Side-chain swaps in a minibinder against an FCP1 homology domain-containing protein

The starting design was an 85-residue helical minibinder that lay with its second and third helices against a mostly helical patch of the FCP1 homology domain-containing protein from Amborella trichopoda.

Target: MEAPKSKFQTVSSYDCLLFDLDDTLYSPALGIAEDCRKNIDEFLMKKCGLVREKATKLRAELFLTYGSSLAGLRTLGYDVDADDYHSNVHGPLPYQVIKPDPKLRAVLQSITQRKLVFTNSDRAHAMKVLMRLNLEDCFEQIICFESLNPHISMSREVPVVLKPSKEAMQIAIKLAQADPHKTEVNSLHKYPD

Starting design: MSEEEKIDKLAKKIAEELFPEFDKALKKVEENPTEETLDELFEAFLKMSRFLSELRKGSKNPELIAEIKERNKSYFKKVMKYAKK

Here is the predicted structure of the unmutated complex.
Amino acid sequence: MEAPKSKFQTVSSYDCLLFDLDDTLYSPALGIAEDCRKNIDEFLMKKCGLVREKATKLRAELFLTYGSSLAGLRTLGYDVDADDYHSNVHGPLPYQVIKPDPKLRAVLQSITQRKLVFTNSDRAHAMKVLMRLNLEDCFEQIICFESLNPHISMSREVPVVLKPSKEAMQIAIKLAQADPHKTEVNSLHKYPD
Amino acid sequence: MSEEEKIDKLAKKIAEELFPEFDKALKKVEENPTEETLDELFEAFLKMSRFLSELRKGSKNPELIAEIKERNKSYFKKVMKYAKK
């Protein structure tokens, strides 16, 4: 006997909100994504021996086809350590340009539902971004690359799991202990560009 | 178009167009490695890899998925052999 899926006392259809991190909790105008792409290009140039123009084309293709350069390189048989990749891509980012946003903080604090971060980025990057934003305490949990890929170091053959795949969504819902019918993804206002 | 029909059409395109295009570009590089022939090989690989990925994602056949994965790795290795110049 299955219980009813809804509660008559609930005034909201969602009780868990998943927030993207990059270009979502801070403005895309800060240029963090562009800095990240430049670092990926330099990683590809060093790792694959490519001139910049080919590295840029490869990065774009790997993102389109596999969701990230890390996922693509591993699928194509390159021995790329995830921690090494993330440290090279995110380590030199100018985190100092990310500053607290009191208006966003007030909005997040006014939300009564559970709030979690759900990002393809690694834990270290996510924590640095949240620290710079002064939002660490606004989120119950960070679901990140390591959350989606706890076994990535066991074998070069372990595939990378990323948003927006069904597997990534299923893992996130399970880790959040959330009802998938009452969970909203990308719950944030739009930044002017 | 059914999923099976999409997979069959994609596999046919890869076998009849993309593998021959890649092999032709590879032969040109092997005979005369220039910036132009290397660019052609690189572009042929990027195109072929995209279609192989689509076939892999659409297939439920473990043997085909394994073959696609190994072919992608093999072709990438061949491209990178010359790209390091």

Binder helix 2 formed salt bridges from Asp39, Glu43 and Arg50 to target Lys54, Lys57 and Glu61, respectively. Helix 3 set Phe76 and Met80 against a hydrophobic surface that included target Leu50, Leu58, Leu73, Leu76 and Tyr78, while binder Lys69 and Lys73 paired with target Glu157. All structures and outcomes were computed, not measured. Each trial made swaps in the best binder so far, called the parent.

1. L46N/K73I/F76M ranked far lower than the starting design, which remained the parent. The variant could not be placed reliably on the target. Leu46 had rested against target Glu61, Lys73 had paired with target Glu157, and Phe76 had lain among the target leucines. Losing hydrophobic bulk and a complementary charge together may have been too much.

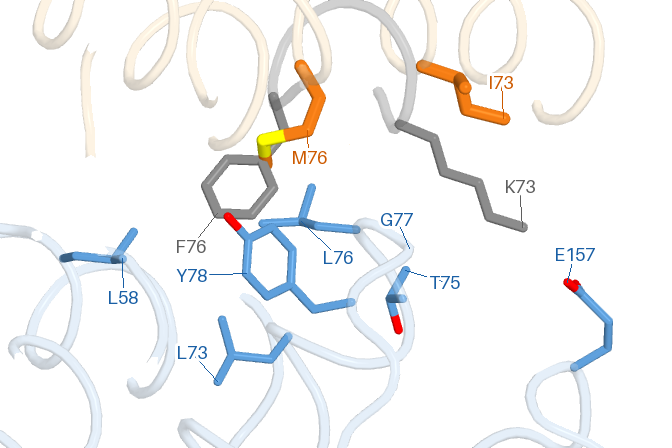
F76M and K73I overlaid on the parent's pose near target Leu58, Leu76 and Glu157, with old side chains gray, new ones orange and target residues blue. The close-ups each come from a single predicted structure, whose polar contacts are dashed; the discussion ignores those that don't recur across predictions.

2. E43D/M80L ranked higher and became the parent. The shorter Asp43 kept the salt bridge to target Lys57. Met80 had touched target Cys48, Leu50 and Tyr78, whereas Leu80 retained only Tyr78. Leucine is less flexible than methionine and may cost less to hold in place, but the contacts did not explain the gain.

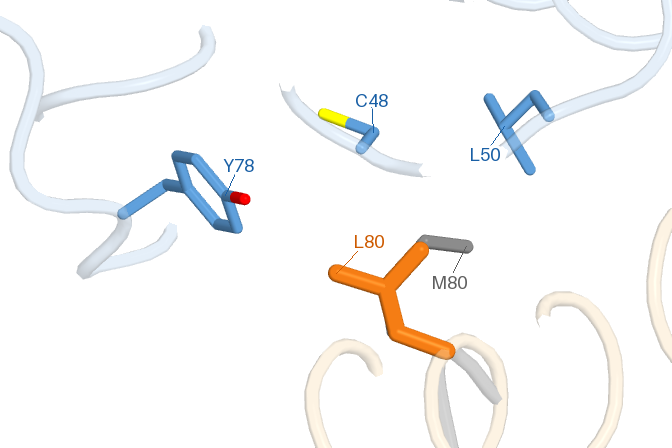
M80L beside target Cys48, Leu50 and Tyr78.

3. F42M/D43E/S53G fell far below the parent. Phe42 had covered target Leu50, Lys54 and Lys57, but Met42 reached only Lys54. Glu43 preserved its salt bridge, Gly53 gave up the serine's contact with target Tyr66, and binder Lys57 lost its hydrogen bond to the backbone of target Thr65. The missing ring was a plausible cause, since a flat aromatic face suits the aliphatic stems of lysines.

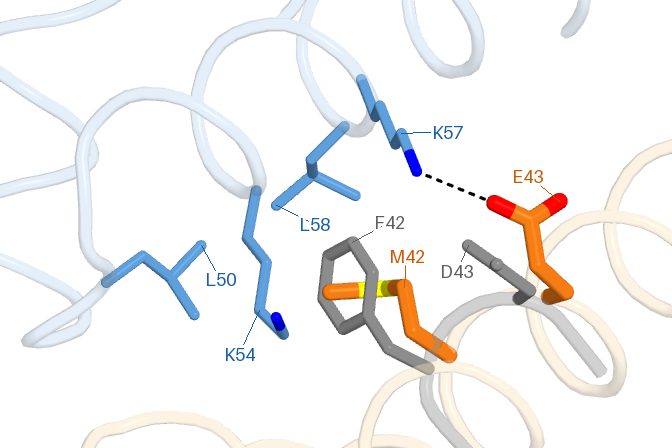
F42M and D43E with target Leu50, Lys54, Lys57 and Leu58.

4. I68V/K73R/A83L ranked higher, and all three swaps were carried forward. Arg73 kept the lysine's contacts, including the salt bridge to target Glu157, and added hydrogen bonds to the backbone of target Arg74 and Thr75, as its branched guanidinium group allows. Leu83 settled against target Leu50 and Lys54, where alanine had made little contact. Position 68 had no lasting contact in either form, so the other two swaps were the likelier contributors. Binder Leu80 also gained contact with target Cys48 and Leu50.

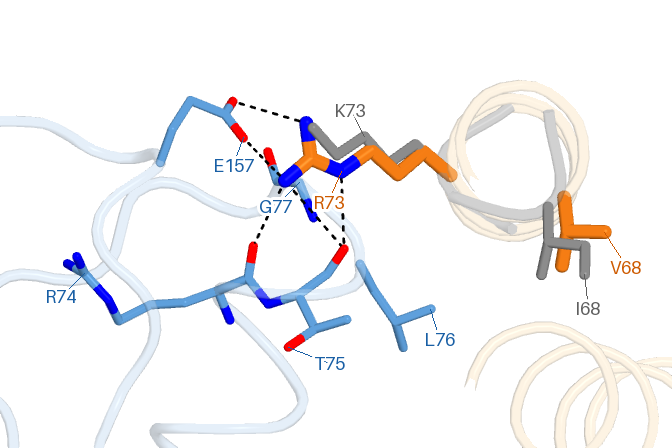
K73R and I68V, shown with target Arg74, Thr75, Leu76 and Glu157.

5. With K57F/L80Q, the design ranked far lower and had no dependable binding pose. Binder Lys57 had donated a hydrogen bond to the backbone of target Thr65, which phenylalanine cannot do. Glutamine put a polar amide where Leu80 had met target Cys48, Leu50 and Tyr78, probably a poor match for that nonpolar surface.

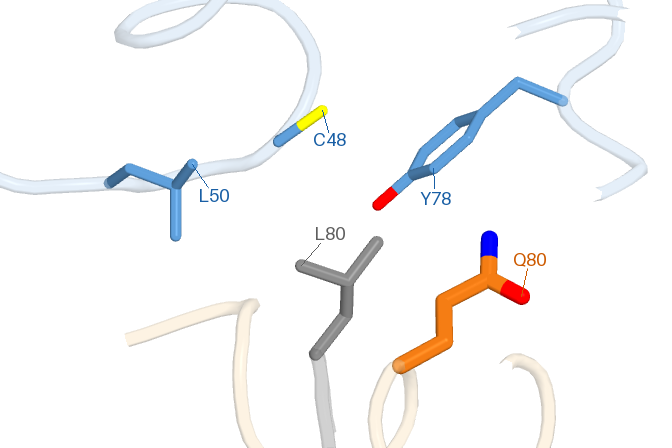
L80Q near target Cys48, Leu50 and Tyr78.

6. S49T/K84Q ranked lower. Thr49 made closer contact than serine had, touching target Glu61 and Tyr66, but binder Ser53 and Lys57 lost their hydrogen bonds to target Tyr66 and Thr65. The added methyl group may have disturbed this polar edge. Gln84 exchanged the lysine's hydrogen bond to target Tyr78 for one to the backbone of target Cys48.

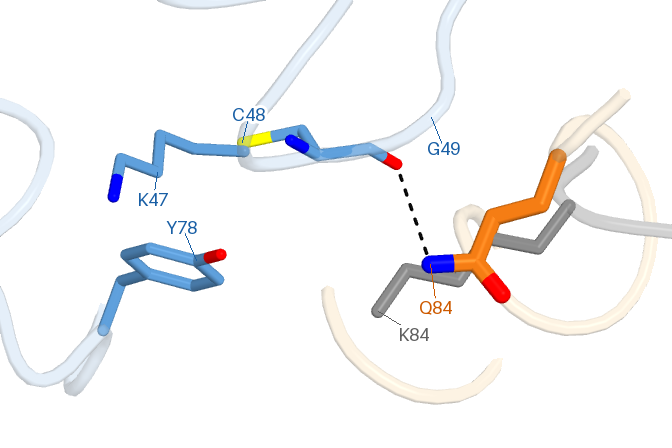
K84Q with target Cys48, Gly49 and Tyr78.

7. The parent also stayed ahead of N72L/L80V, which ranked lower. Leu72 lay against target Leu76 just as asparagine had. Val80 kept target Cys48 and Tyr78 but no longer reached Leu50, and the hydrogen bonds from binder Ser53 and Lys57 were lost. Valine may have been too short here, and its branching near the backbone is also less favorable in a helix.

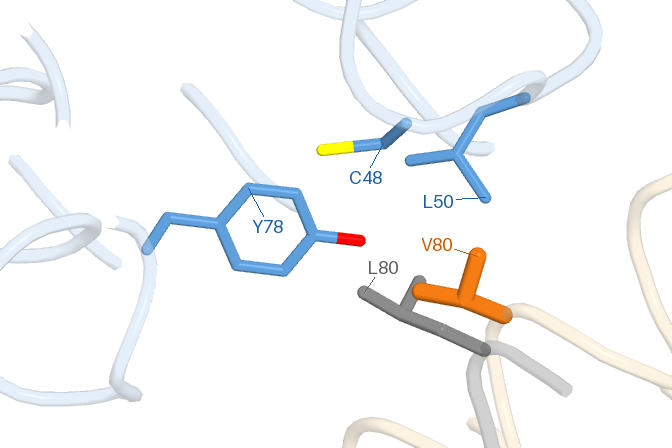
L80V against target Cys48, Leu50 and Tyr78.

8. S53G/N72A ranked higher and replaced the parent. Both smaller residues only grazed the target, and position 53 lost its hydrogen bond to target Tyr66. Binder Ser49 instead bonded to that tyrosine through both side chain and backbone, and Phe45 regained contact with target Leu76, although the bond from binder Lys57 disappeared. Removing bulk may have let the helices seat better. S53G had also appeared in trial 3, so it was either dependent on context or outweighed there by the other swaps.

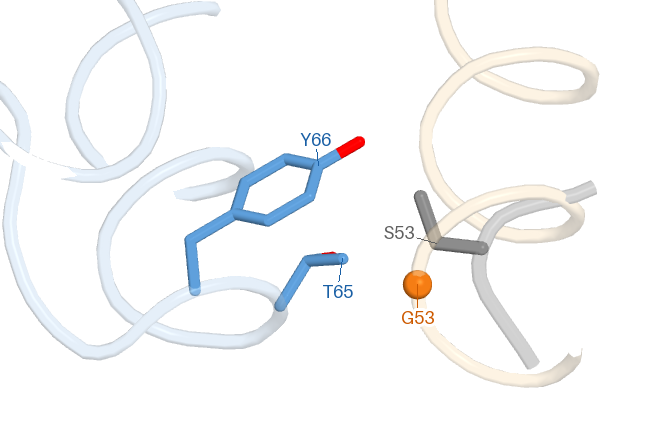
S53G next to target Thr65 and Tyr66.

9. F76V/K85L ranked far lower. Phe76 had spanned target Leu58, Leu73, Leu76 and Tyr78, while valine reached only the last two, and binder Phe42 also lost target Leu58. Position 85 stayed at the fringe, brushing target Gly49 before and after. An underfilled hydrophobic center was the likelier explanation.

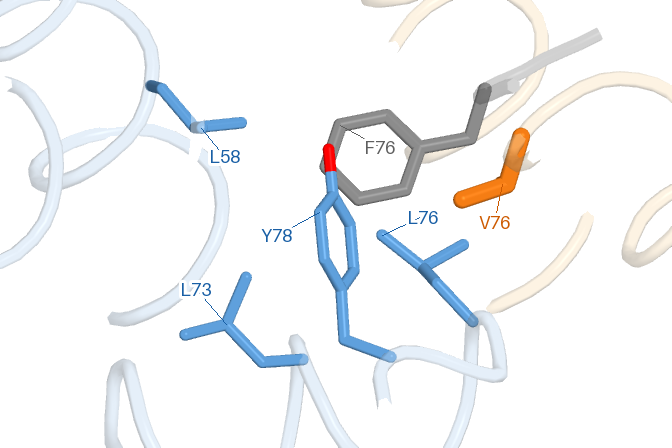
F76V among target Leu58, Leu73, Leu76 and Tyr78.

10. L46F/S49R dropped far down the ranking, and no trustworthy complex was predicted. Leu46 had lain against target Glu61, and Ser49 had hydrogen-bonded to target Tyr66. Both replacements were larger and may have crowded a closely fitting stretch of helix 2.

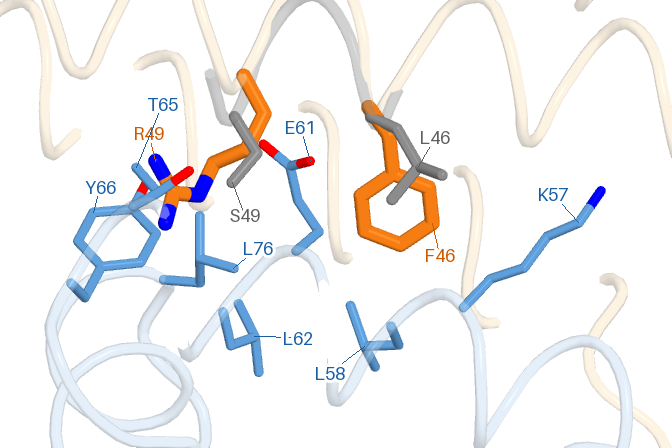
S49R and L46F overlaid on the parent's pose near target Leu58, Glu61 and Tyr66.

11. F45V/L83K came out lower than the parent. Val45 lost the phenylalanine's contact with target Leu76, and Lys83 only skimmed target Leu50 and Lys54, where leucine had fitted snugly. Both swaps reduced nonpolar contact, and a positive charge near target Lys54 may have added to the cost.

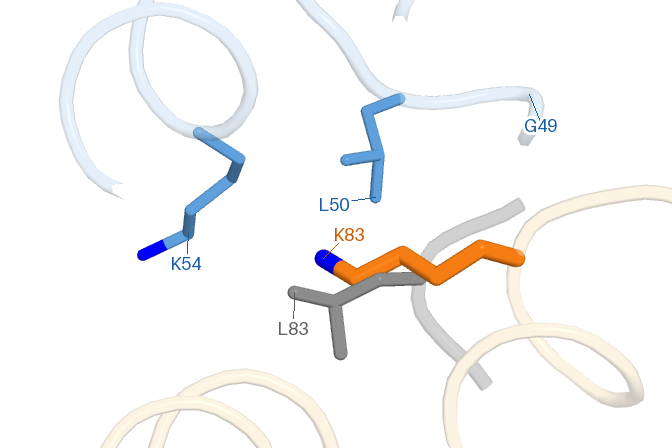
L83K with target Gly49, Leu50 and Lys54.

12. R50N/R56N/A72Y ranked far lower. Asn50 retained only a hydrogen bond from its backbone to target Glu61 in place of the arginine's salt bridge, and Asn56 lost Arg56's hydrogen bond to target Thr75. Tyr72 added contact with target Thr75 and Leu76, but binder Lys69 parted from target Glu157. Short, neutral asparagines seemed poor substitutes for the arginines, though the bulky tyrosine could also have interfered.

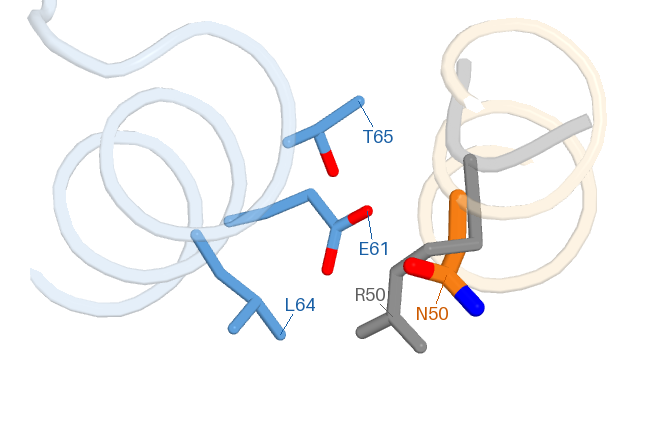
R50N beside target Glu61, Leu64 and Thr65.

13. A far lower rank followed D39E/G53M/R73G. Gly73 gave up the arginine's backbone hydrogen bonds to target Arg74 and Thr75 and its salt bridge to target Glu157, probably the main loss. Glu39 paired with target Lys57 as well as Lys54, but approached the like-charged target Glu53. Met53 pressed against target Thr65 and Tyr66, while binder Ser49 lost its backbone bond to that tyrosine.

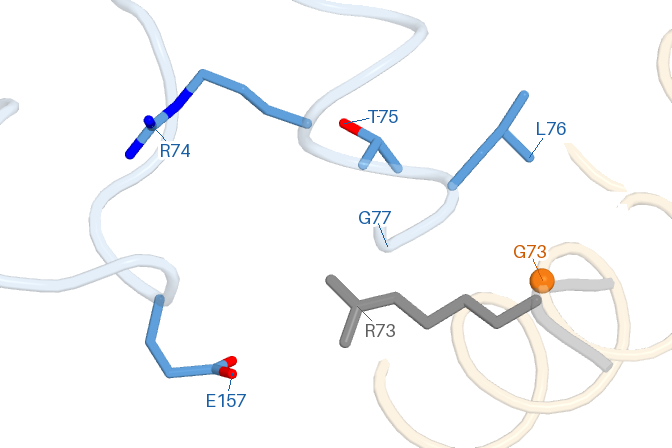
R73G with target Arg74, Thr75, Leu76 and Glu157.

14. F42L/K85V ranked far lower. Leu42 kept target Lys54 and Lys57 but lost the ring's contact with target Leu58, and binder Glu35 and Asp39 came close to the acidic target Glu53. Val85 gained a backbone hydrogen bond with target Gly49. As in trial 3, a hydrophobic residue without a ring appeared insufficient at position 42.

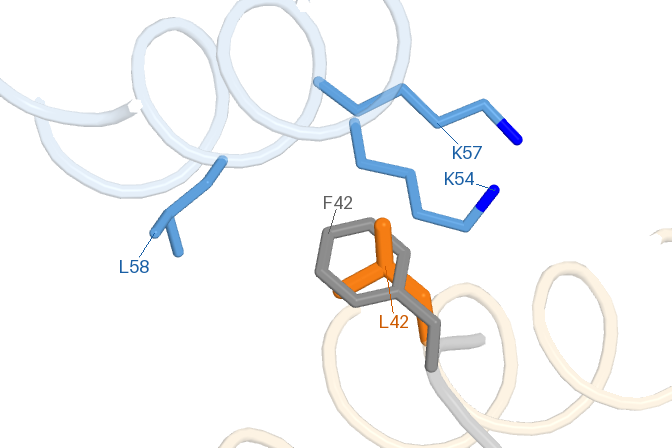
F42L near target Lys54, Lys57 and Leu58.

15. F76Y/K85R placed far below the parent. Despite keeping the ring, Tyr76 lost target Leu58 and Leu73, as valine had. Its hydroxyl may have been hard to bury among leucines, suggesting that this site needed a nonpolar tip as well as size. Arg85 lost the lysine's faint contact with target Gly49.

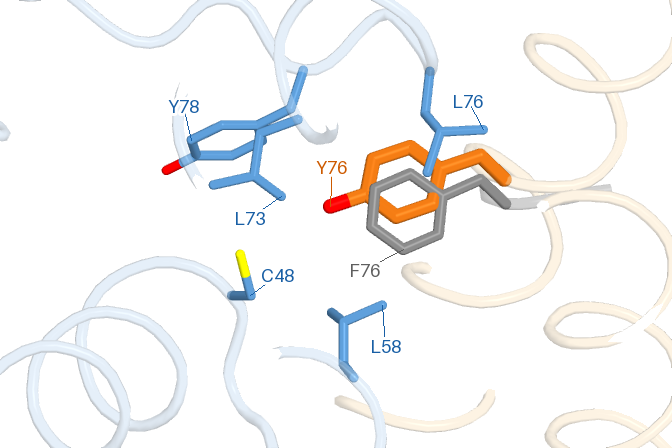
F76Y among target Leu58, Leu73, Leu76 and Tyr78.

16. F42Q/K84L ranked far lower and yielded no credible pose. Glutamine replaced the ring that had covered target Lys54, Lys57 and Leu58, whereas Lys84 had only brushed target Cys48 and Gly49. The loss of Phe42 was therefore the more probable cause.

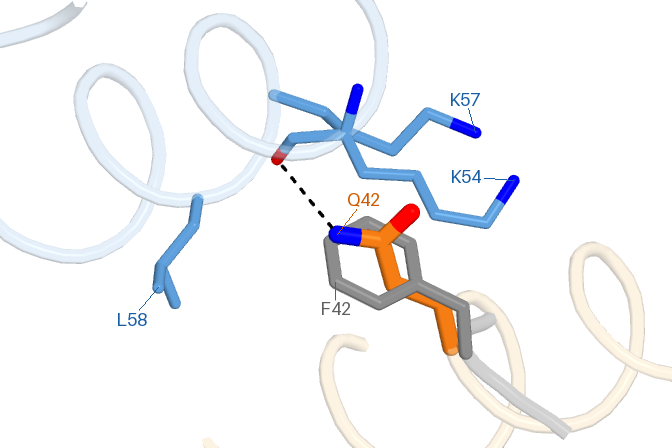
F42Q with target Lys54, Lys57 and Leu58.

The best design overall came from trial 8 and carried E43D/S53G/I68V/N72A/K73R/M80L/A83L. It ranked far higher than the start, and its interface was predicted with confidence.

Final design: MSEEEKIDKLAKKIAEELFPEFDKALKKVEENPTEETLDELFDAFLKMSRFLGELRKGSKNPELIAEVKERARSYFKKVLKYLKK

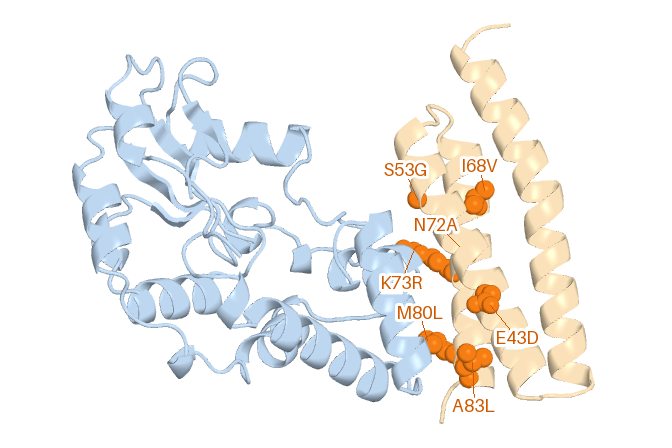
The final complex, with the target pale blue, the binder pale orange and side chains that differ from the start as orange spheres.

Because swaps were always combined, preferences at single positions remained inferences. The predictions favored a hydrophobic center, with binder Phe42 over target Lys54, Lys57 and Leu58, and Phe76 among target Leu58, Leu73, Leu76 and Tyr78. Binder Phe45 extended this center to target Leu76, and leucines at 80 and 83 extended it to target Leu50.

Around that center, the predictions favored complementary charges: binder Asp39 facing target Lys54, Arg50 facing target Glu61, and Lys69 and Arg73 facing target Glu157. Binder Arg56 and Arg73 supplied hydrogen bonds around target Thr75, while small residues at 49, 53 and 72 accompanied the best fit, with Ser49 bonded to target Tyr66. The changes to avoid, according to the predictions, were replacing Phe42 or Phe76, putting polar residues at 80 or 83, shortening the interface arginines, and adding bulk at 46 and 49.